The target is a bacterial protein from Pseudomonadota, the cytotoxic translational repressor of a toxin-antitoxin stability system.

Target sequence, possibly a single domain: MTWTVILTGRAYKQLKKLPTTIQDLADAAIHDLEAAGPKPMGWDVRKTGDDEYRLRLTYRYRMRYRVVGGQLQIEVFYLGHRKDAYR

Starting nanobody, numbered sequentially along the chain: QVQLVESGGGSVQAGGSLRLSCAASGNTDDIQMMGWFRQAPGKEREGVAALTVLFGSTYYADSVKGRFTVSLDNAKNTVYLQMNSLKPEDTALYYCAASLLLVTNAELEPEGYDYWGQGTQVTVSA

Predicted complex (target, then binder):
Amino acid sequence: MTWTVILTGRAYKQLKKLPTTIQDLADAAIHDLEAAGPKPMGWDVRKTGDDEYRLRLTYRYRMRYRVVGGQLQIEVFYLGHRKDAYR
Amino acid sequence: QVQLVESGGGSVQAGGSLRLSCAASGNTDDIQMMGWFRQAPGKEREGVAALTVLFGSTYYADSVKGRFTVSLDNAKNTVYLQMNSLKPEDTALYYCAASLLLVTNAELEPEGYDYWGQGTQVTVSA
């Protein structure tokens, strides 16, 4: 059973601006979300709301996402620096 | 808005090859996925091949694996479909499509795509 992962337009634009090493981590995290859902092993994940999560890519970079539709679907809505993650 | 223009269709004998091109214009920086679809007379449109723009991951229908290759030239905003070892059952109208969303596990589903070209005909004779 696999999860469907969607990147919003905002998250995609953010991803394109990140350093290549961070883009590679984001790609790996997205694959792990597909396989395991919102709390994949091997990542530092914190639940930040009823259906919202924050995954640490590095000390400085975060991925934020939510479970949508009440099913096996995750929407990544933020990829960027930790200081801007909650604006 | 994104505009897609396909080219490269034509007629070929079984065993032959064709290369389709799809030039994208407009707001192309927002495209996350591009794909190729086809529709034969009396059949539903089906996914053939797709790729993710940033990471270059590729996806293929089982019926074309090993014969078709999808690729992207970012500098030209052009996606290609190299079709080798063509069979009569590959005869169809081929469409290029683009999505502004990355939707995993639905790369070959027509409903996941926002923009469509007019199509280019491929005819493979026995």

All structures and binding effects here are computed, and none is measured.

The first design puts serine in place of the binder's Thr104, a CDR3 residue that hydrogen-bonds to the backbone of target Val5 and packs against Val5 and Glu34. Introduced into this binder, serine is a predicted setback for binding. No reliable pose emerges. Serine keeps the hydroxyl but lacks the methyl group, which may supply packing and favor an extended backbone beside the target's strand.

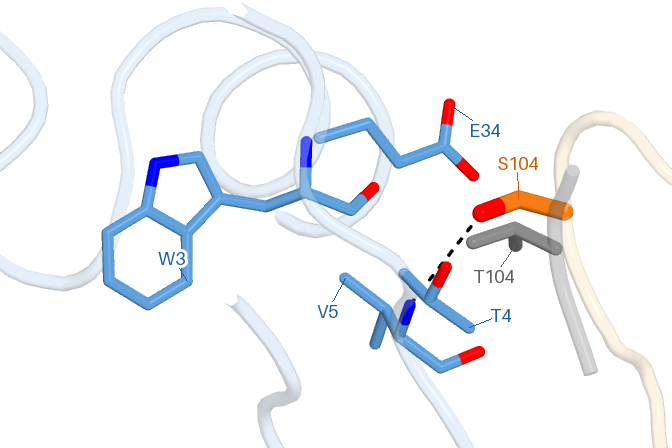
Serine in place of Thr104 near target Trp3, Thr4, Val5 and Glu34, with the old side chain gray, the new one orange and target residues blue. In every panel, a dashed line is a polar contact in that particular model; only those that persist from model to model count as bonds in the text.

Next comes aspartate in place of CDR3's Leu102, which packs on target Leu7 and shares a backbone hydrogen bond with it. In this variant, the modelled bond with the target is weaker than in the running best. The complex is too uncertain to read contacts from, but a short, charged side chain probably makes a poor neighbor for a leucine.

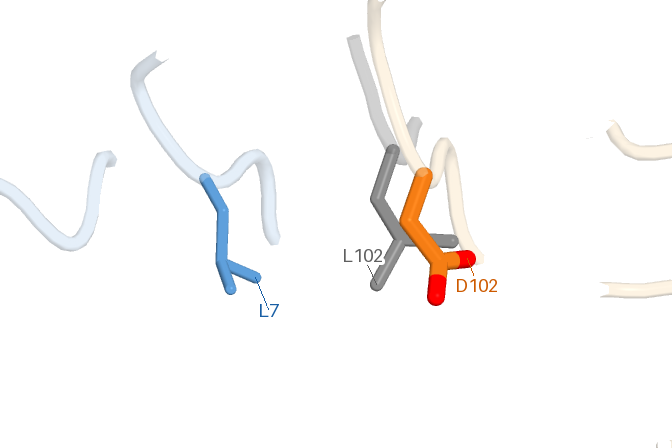
Aspartate in place of Leu102, beside target Leu7.

Another design has glutamine in place of the same Leu102, the partner of target Leu7. Basically, glutamine pushes predicted binding downward. Again the binder has no dependable placement. Since glutamine is neutral, charge alone cannot explain both results, and the loss of a hydrophobic side chain is the likelier common cause.

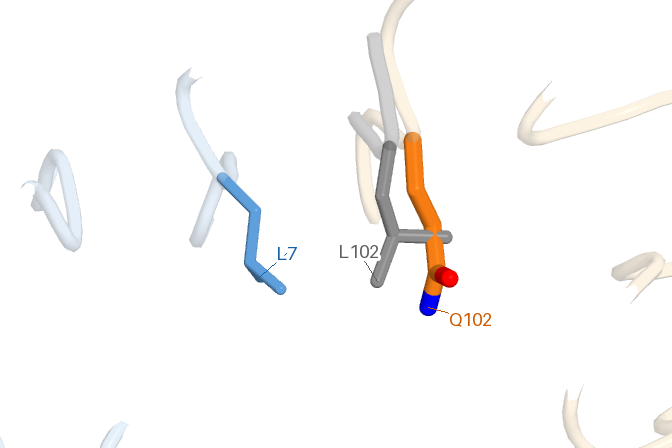
Glutamine in place of Leu102, beside target Leu7.

In CDR2, leucine goes in place of Phe55, whose ring rests against the target's helical residues Leu15, Gln23 and Asp27. The mutation is a setback for computed binding. The pose becomes uncertain, suggesting that hydrophobicity is not enough here and that the broad, flat ring matters.

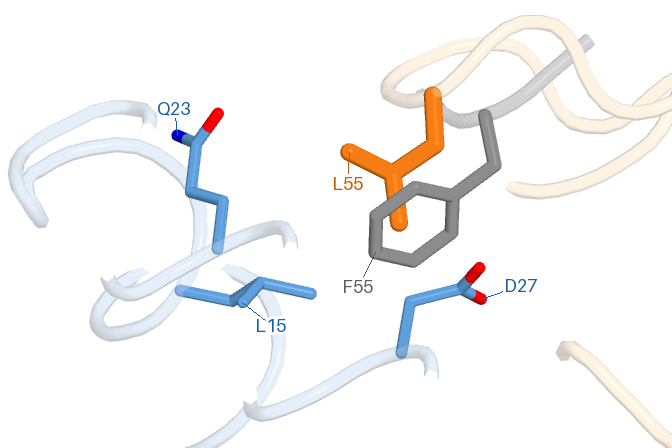
Leucine in place of Phe55, with target Leu15, Gln23 and Asp27.

Two mutations arrive together: valine in place of Ile31 in CDR1 and lysine in place of Ala106 in CDR3. Ile31 hydrogen-bonds through its backbone to target Tyr12, while Ala106 has no lasting contact. In this variant, the predicted bond with the target is stronger than in the running best, and both mutations carry forward. Val31 keeps the backbone bond, Lys106 grazes target Thr4, and the binder's Asn105 loses its hydrogen bond to target Thr2. These contacts do not explain the gain, and neither mutation can be credited alone.

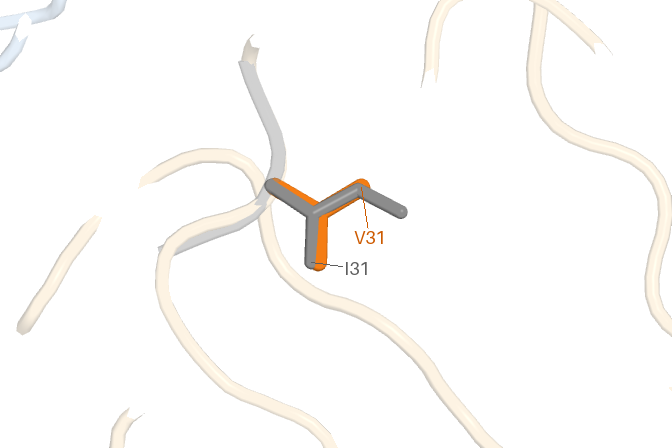
Valine in place of Ile31, with no target residue near enough to draw.

The next design puts isoleucine in place of Val103, which packs on target Ile6, and valine in place of Gly112, which makes no persistent contact. Basically, this CDR3 pair pushes modelled binding upward, and the design becomes the running best. Ile103 still packs on Ile6, and Val112 stays off the target. The extra carbon at 103 may fill the contact better, or replacing glycine may stiffen the loop, but the two effects cannot be separated.

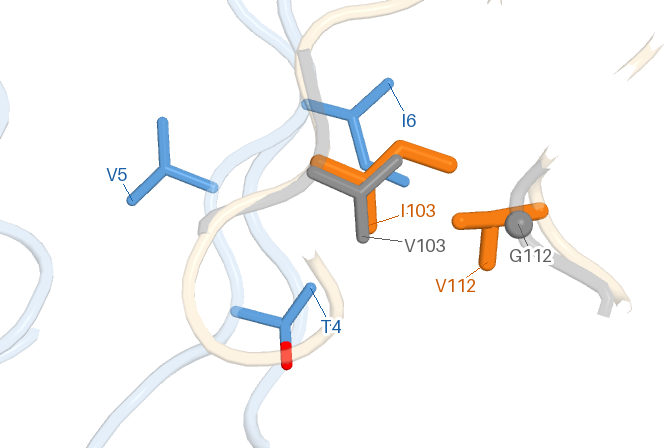
Isoleucine in place of Val103 and valine in place of Gly112, with target Thr4, Val5 and Ile6.

Glycine in place of Leu102 is then paired with arginine in place of Ile103. In the running best, Leu102 holds the backbone bond to target Leu7 and Ile103 lies against target Ile6. Introduced together, the mutations are a predicted setback. Gly102 loses steady contact, while Arg103 forms salt bridges with target Asp27 and Glu34 and both hydrogen-bonds to and packs on target His31. The binder's Thr104 gives up target Val5 and packs on Thr4. The loop seems to shift toward the helix, and the new charge pairs apparently do not repay the lost strand pairing.

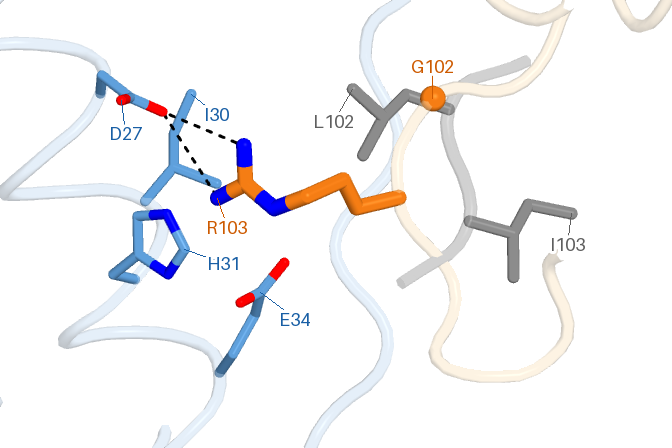
Arginine in place of Ile103 and glycine in place of Leu102, with the old binder laid onto the new pose near target Asp27, Ile30, His31 and Glu34.

Another pair is tyrosine in place of Leu101, which now packs on target Thr8, and lysine in place of Leu102, the backbone partner of target Leu7. In this variant, the computed bond with the target is weaker than in the running best. Tyr101 packs on target Ile6, and Lys102 trades its backbone bond for a salt bridge with target Glu34. The binder's Thr104 loses its packing and backbone-to-backbone bond with target Val5, and Asn105 lets go of target Trp3. Once more a salt bridge appears at the apparent expense of strand pairing.

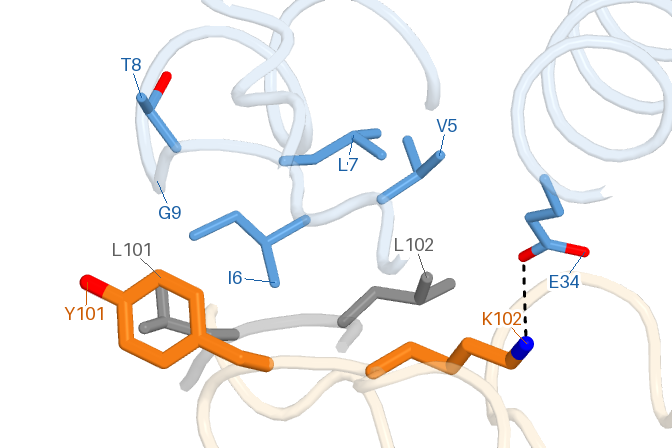
Tyrosine in place of Leu101 and lysine in place of Leu102, with target Val5 through Gly9 and Glu34.

Leucine goes in place of Thr104, which hydrogen-bonds to the backbone of target Val5 and packs on Val5 and Glu34. Basically, leucine pushes predicted binding sharply downward. No credible pose remains. Leucine is bulkier and has no hydroxyl. Taken with the serine result, this suggests that the site needs both threonine's hydroxyl and its compact, branched shape.

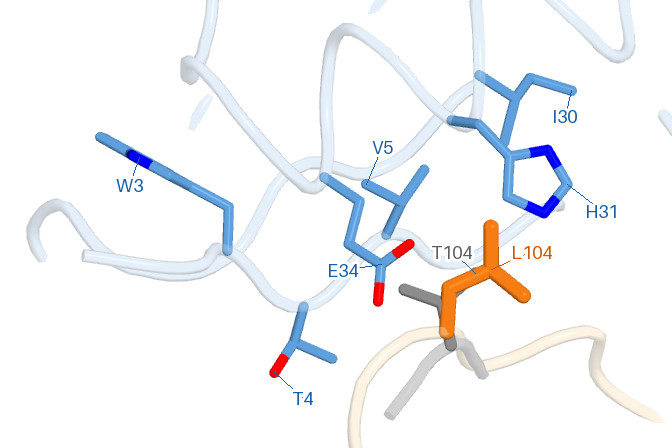
Leucine in place of Thr104, with target Trp3, Thr4, Val5, Ile30, His31 and Glu34.

One position along, threonine goes in place of Asn105, which hydrogen-bonds to the backbone of target Trp3. Introduced into this binder, threonine is an improvement for modelled binding, and it is kept. Thr105 packs on target Thr2 and Glu34 and hydrogen-bonds to target Thr4, while the binder's Phe55 loses contact with target Gln23. Threonine favors extended backbones and offers both a hydroxyl and a methyl group, which may suit this end of the paired segment.

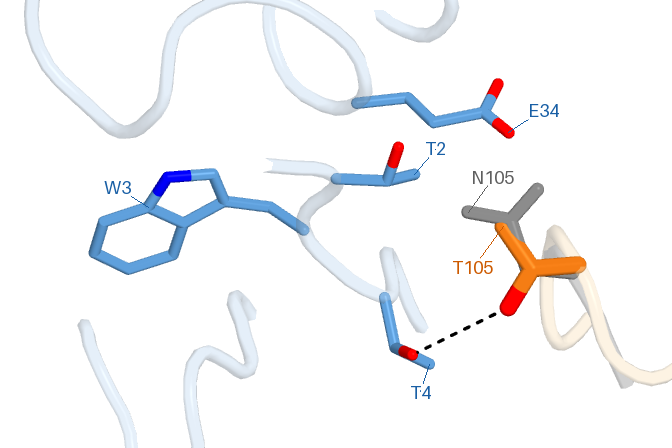
Threonine in place of Asn105, with target Thr2, Trp3, Thr4 and Glu34.

Back in CDR2, isoleucine goes in place of Leu54, which nestles among target Tyr12, Leu15, Lys16 and Gln23. In this variant, the predicted bond with the target is weaker than in the running best. Ile54 touches the same residues, and the binder's Phe55 gains target Ile30. However, CDR1 loses both Asp30's salt bridge to target Lys13 and Gln32's hydrogen bond to the backbone of target Leu7. Branching closer to the backbone may reseat the binder enough to disturb the neighboring loop.

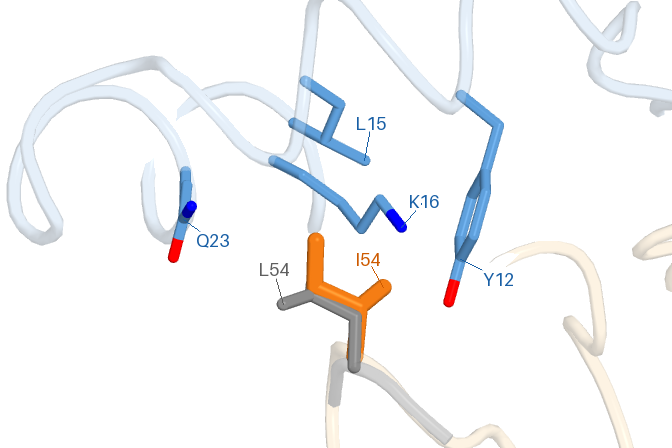
Isoleucine in place of Leu54, with target Tyr12, Leu15, Lys16 and Gln23.

The next design has asparagine in place of Phe55, which at this stage packs on target Leu15 and Asp27. Basically, asparagine pushes computed binding steeply downward. The binder cannot be placed with confidence. Like leucine, asparagine lacks the ring, and its polar amide is probably an even poorer cover for Leu15.

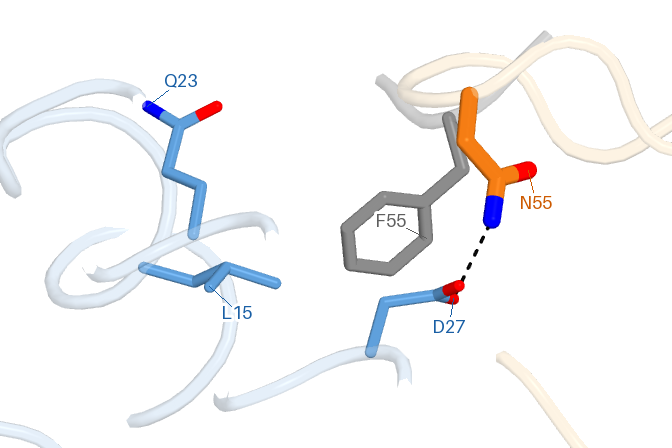
Asparagine in place of Phe55, with target Leu15, Gln23 and Asp27.

Leucine in place of Asp29, whose backbone hydrogen-bonds to target Lys16, is combined with isoleucine in place of Leu54, which packs on target Tyr12, Leu15, Lys16 and Gln23. Together they are a setback for predicted binding. Both positions keep their contacts, and the binder's Phe55 again reaches target Ile30, but Asp30's salt bridge to target Lys13 disappears. Ile54 alone also loses that bridge, so it may account for the result without any harm from Leu29.

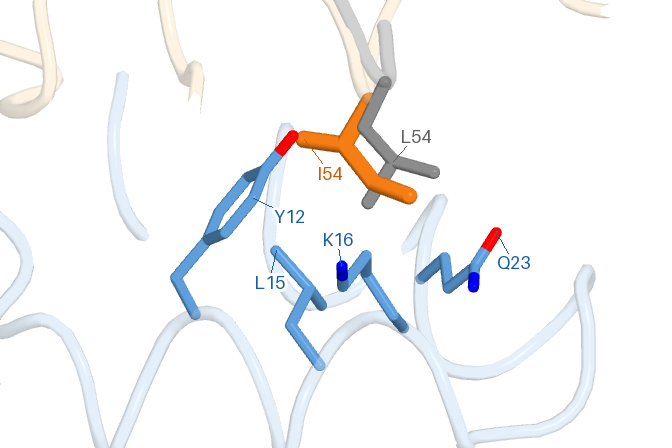
Isoleucine in place of Leu54 in the double mutant, with target Tyr12, Leu15, Lys16 and Gln23.

Two starting residues return, with isoleucine in place of Val31 and asparagine in place of Thr105. Val31 has the backbone bond to target Tyr12, while Thr105 packs on target Thr2 and Glu34 and hydrogen-bonds to target Thr4. In this variant, the modelled bond with the target is weaker than in the running best. Ile31 keeps its bond, and the binder's Phe55 regains target Gln23. Asn105 retains the packing but bonds to the backbone of target Trp3 instead of Thr4. This fits the earlier preference for threonine at 105, though position 31's share is unknown.

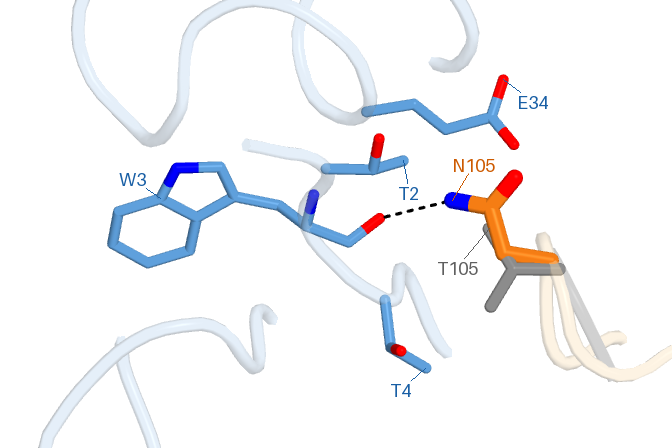
Asparagine in place of Thr105, with target Thr2, Trp3, Thr4 and Glu34.

In CDR3, alanine goes in place of Ser99, which has no sustained contact with the target. Basically, alanine pushes predicted binding upward, giving a new running best. Ala99 makes no steady contact either, so the interface offers no direct explanation. Removing the hydroxyl might help the base of the loop settle.

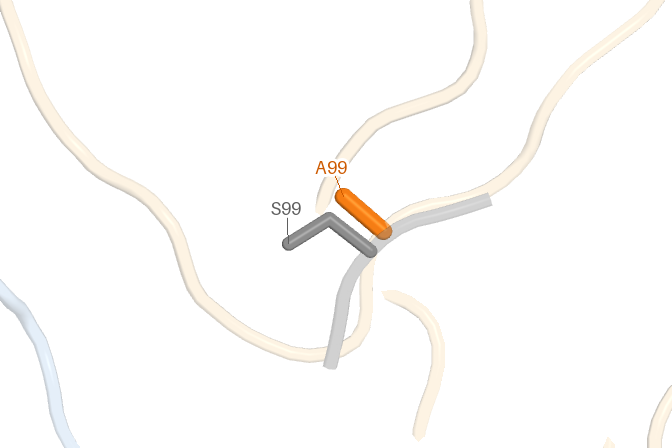
Alanine in place of Ser99, with no target residue near enough to draw.

A CDR2 pair follows, proline in place of Leu54 and tryptophan in place of Phe55. Leu54 packs on target Tyr12, Leu15, Lys16 and Gln23, and Phe55 now lies on target Leu15, Asp27 and Ile30. Introduced into this binder, the pair is a major setback for computed binding. No trustworthy pose is found. Proline may distort the loop and tryptophan may be too large, and either could be responsible.

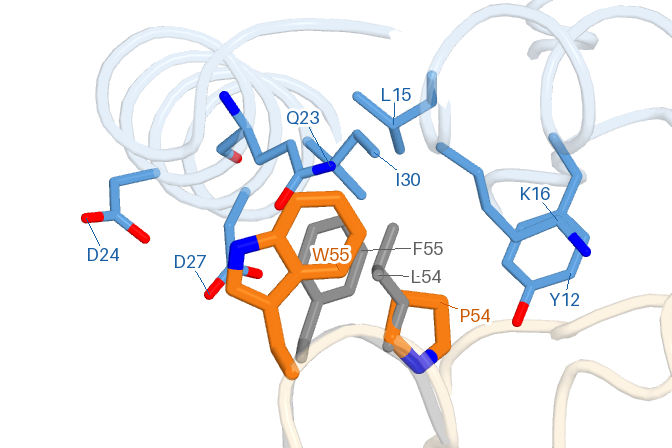
Proline in place of Leu54 and tryptophan in place of Phe55, laid onto the earlier design's pose near target Tyr12, Leu15, Lys16, Gln23, Asp27 and Ile30.

In CDR1, tryptophan goes in place of Gln32, which hydrogen-bonds to the backbone of target Leu7 and packs on Leu7 and Tyr12. In this variant, the predicted bond with the target is weaker than in the running best. Trp32 keeps those contacts, adds a backbone partner in target Thr8, and packs on Thr8 and Leu15, while the binder's Val53 packs on target Tyr12. Yet the binder's Asp29 and Val31 lose their backbone bonds to target Lys16 and Tyr12. The large ring seems to gain its own contacts by displacing the rest of the loop.

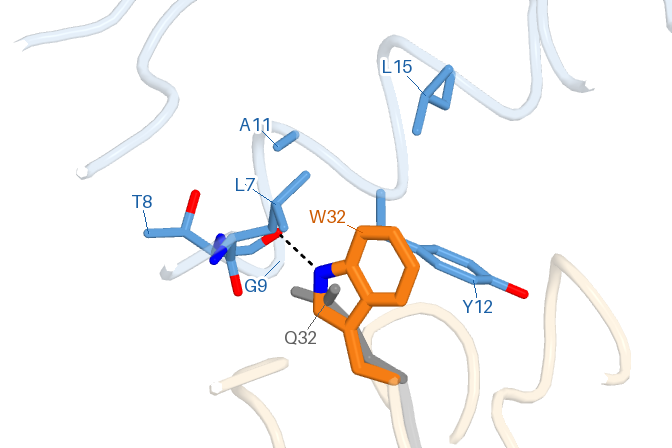
Tryptophan in place of Gln32, with target Leu7, Thr8, Gly9, Ala11, Tyr12 and Leu15.

Another design puts alanine in place of CDR2's Val53, which only brushes target Tyr12. Basically, alanine pushes modelled binding downward. Ala53 brushes Tyr12 too, and the binder's Phe55 picks up target Gln23, so the contacts leave the decline unexplained. Valine may help support the loop's shape.

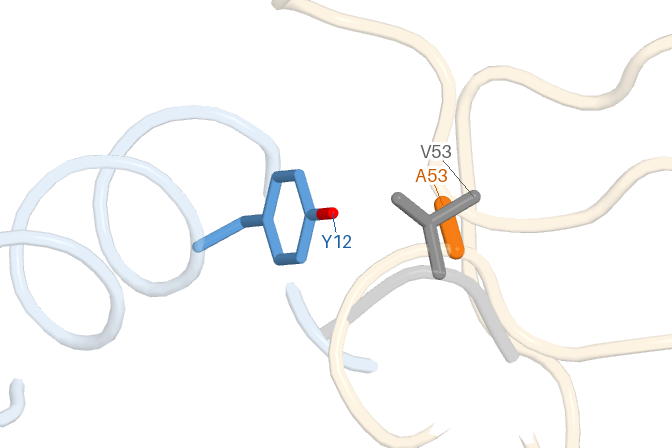
Alanine in place of Val53, beside target Tyr12.

Isoleucine goes in place of Gln32, which packs on target Leu7 and Tyr12 and hydrogen-bonds to Leu7's backbone. Introduced into this binder, isoleucine is a large predicted setback. The pose is no longer well defined. Glutamine and tryptophan can each donate a side-chain hydrogen bond and isoleucine cannot, which may explain why it fares worse than both.

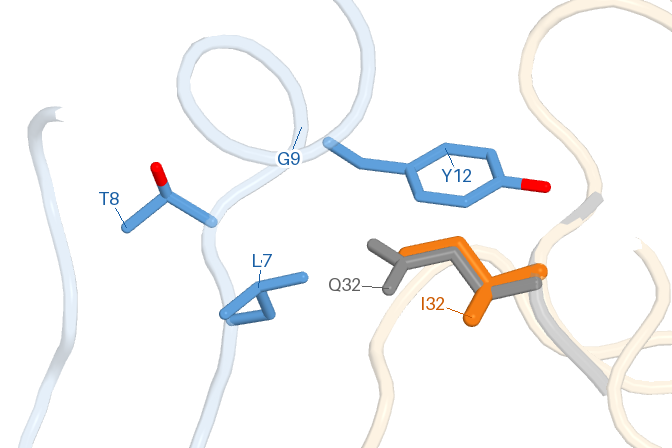
Isoleucine in place of Gln32, with target Leu7, Thr8, Gly9 and Tyr12.

The best design overall is the one that introduces Ala99, and it also carries Val31, Ile103, Thr105, Lys106 and Val112. Its predicted binding is far better than that of the starting nanobody, with moderate confidence in the modelled interface.

Final sequence: QVQLVESGGGSVQAGGSLRLSCAASGNTDDVQMMGWFRQAPGKEREGVAALTVLFGSTYYADSVKGRFTVSLDNAKNTVYLQMNSLKPEDTALYYCAAALLLITTKELEPEVYDYWGQGTQVTVSA

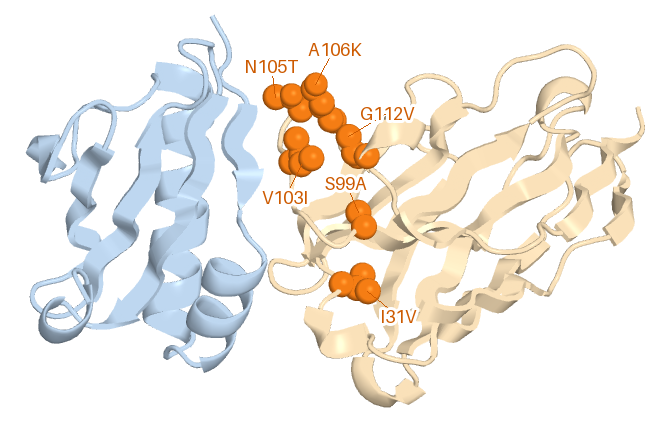
The final complex, with the target pale blue, the binder pale orange and side chains that differ from the start as orange spheres.

Against this target, the predictions favor a CDR3 that pairs backbone to backbone with the strand from Val5 to Leu7. On the binder, that means hydrophobic leucine at 102, a branched hydrophobic residue at 103 against target Ile6, and threonine at both 104 and 105 near target Glu34. On the target's helices, they favor leucine at binder position 54 and phenylalanine at 55, both covering target Leu15. In CDR1, they favor a slender hydrogen-bond donor, glutamine, at 32, along with Asp30's salt bridge to target Lys13 and the backbone bonds from binder positions 29 and 31 to target Lys16 and Tyr12.

The predictions argue against polar or charged residues at 102, loss of the ring at 55, and even close substitutes at 54 and 104. They also disfavor new salt bridges or bulky contacts that cost existing backbone hydrogen bonds. The predicted gains come from modest changes beside these anchors or away from the contact surface.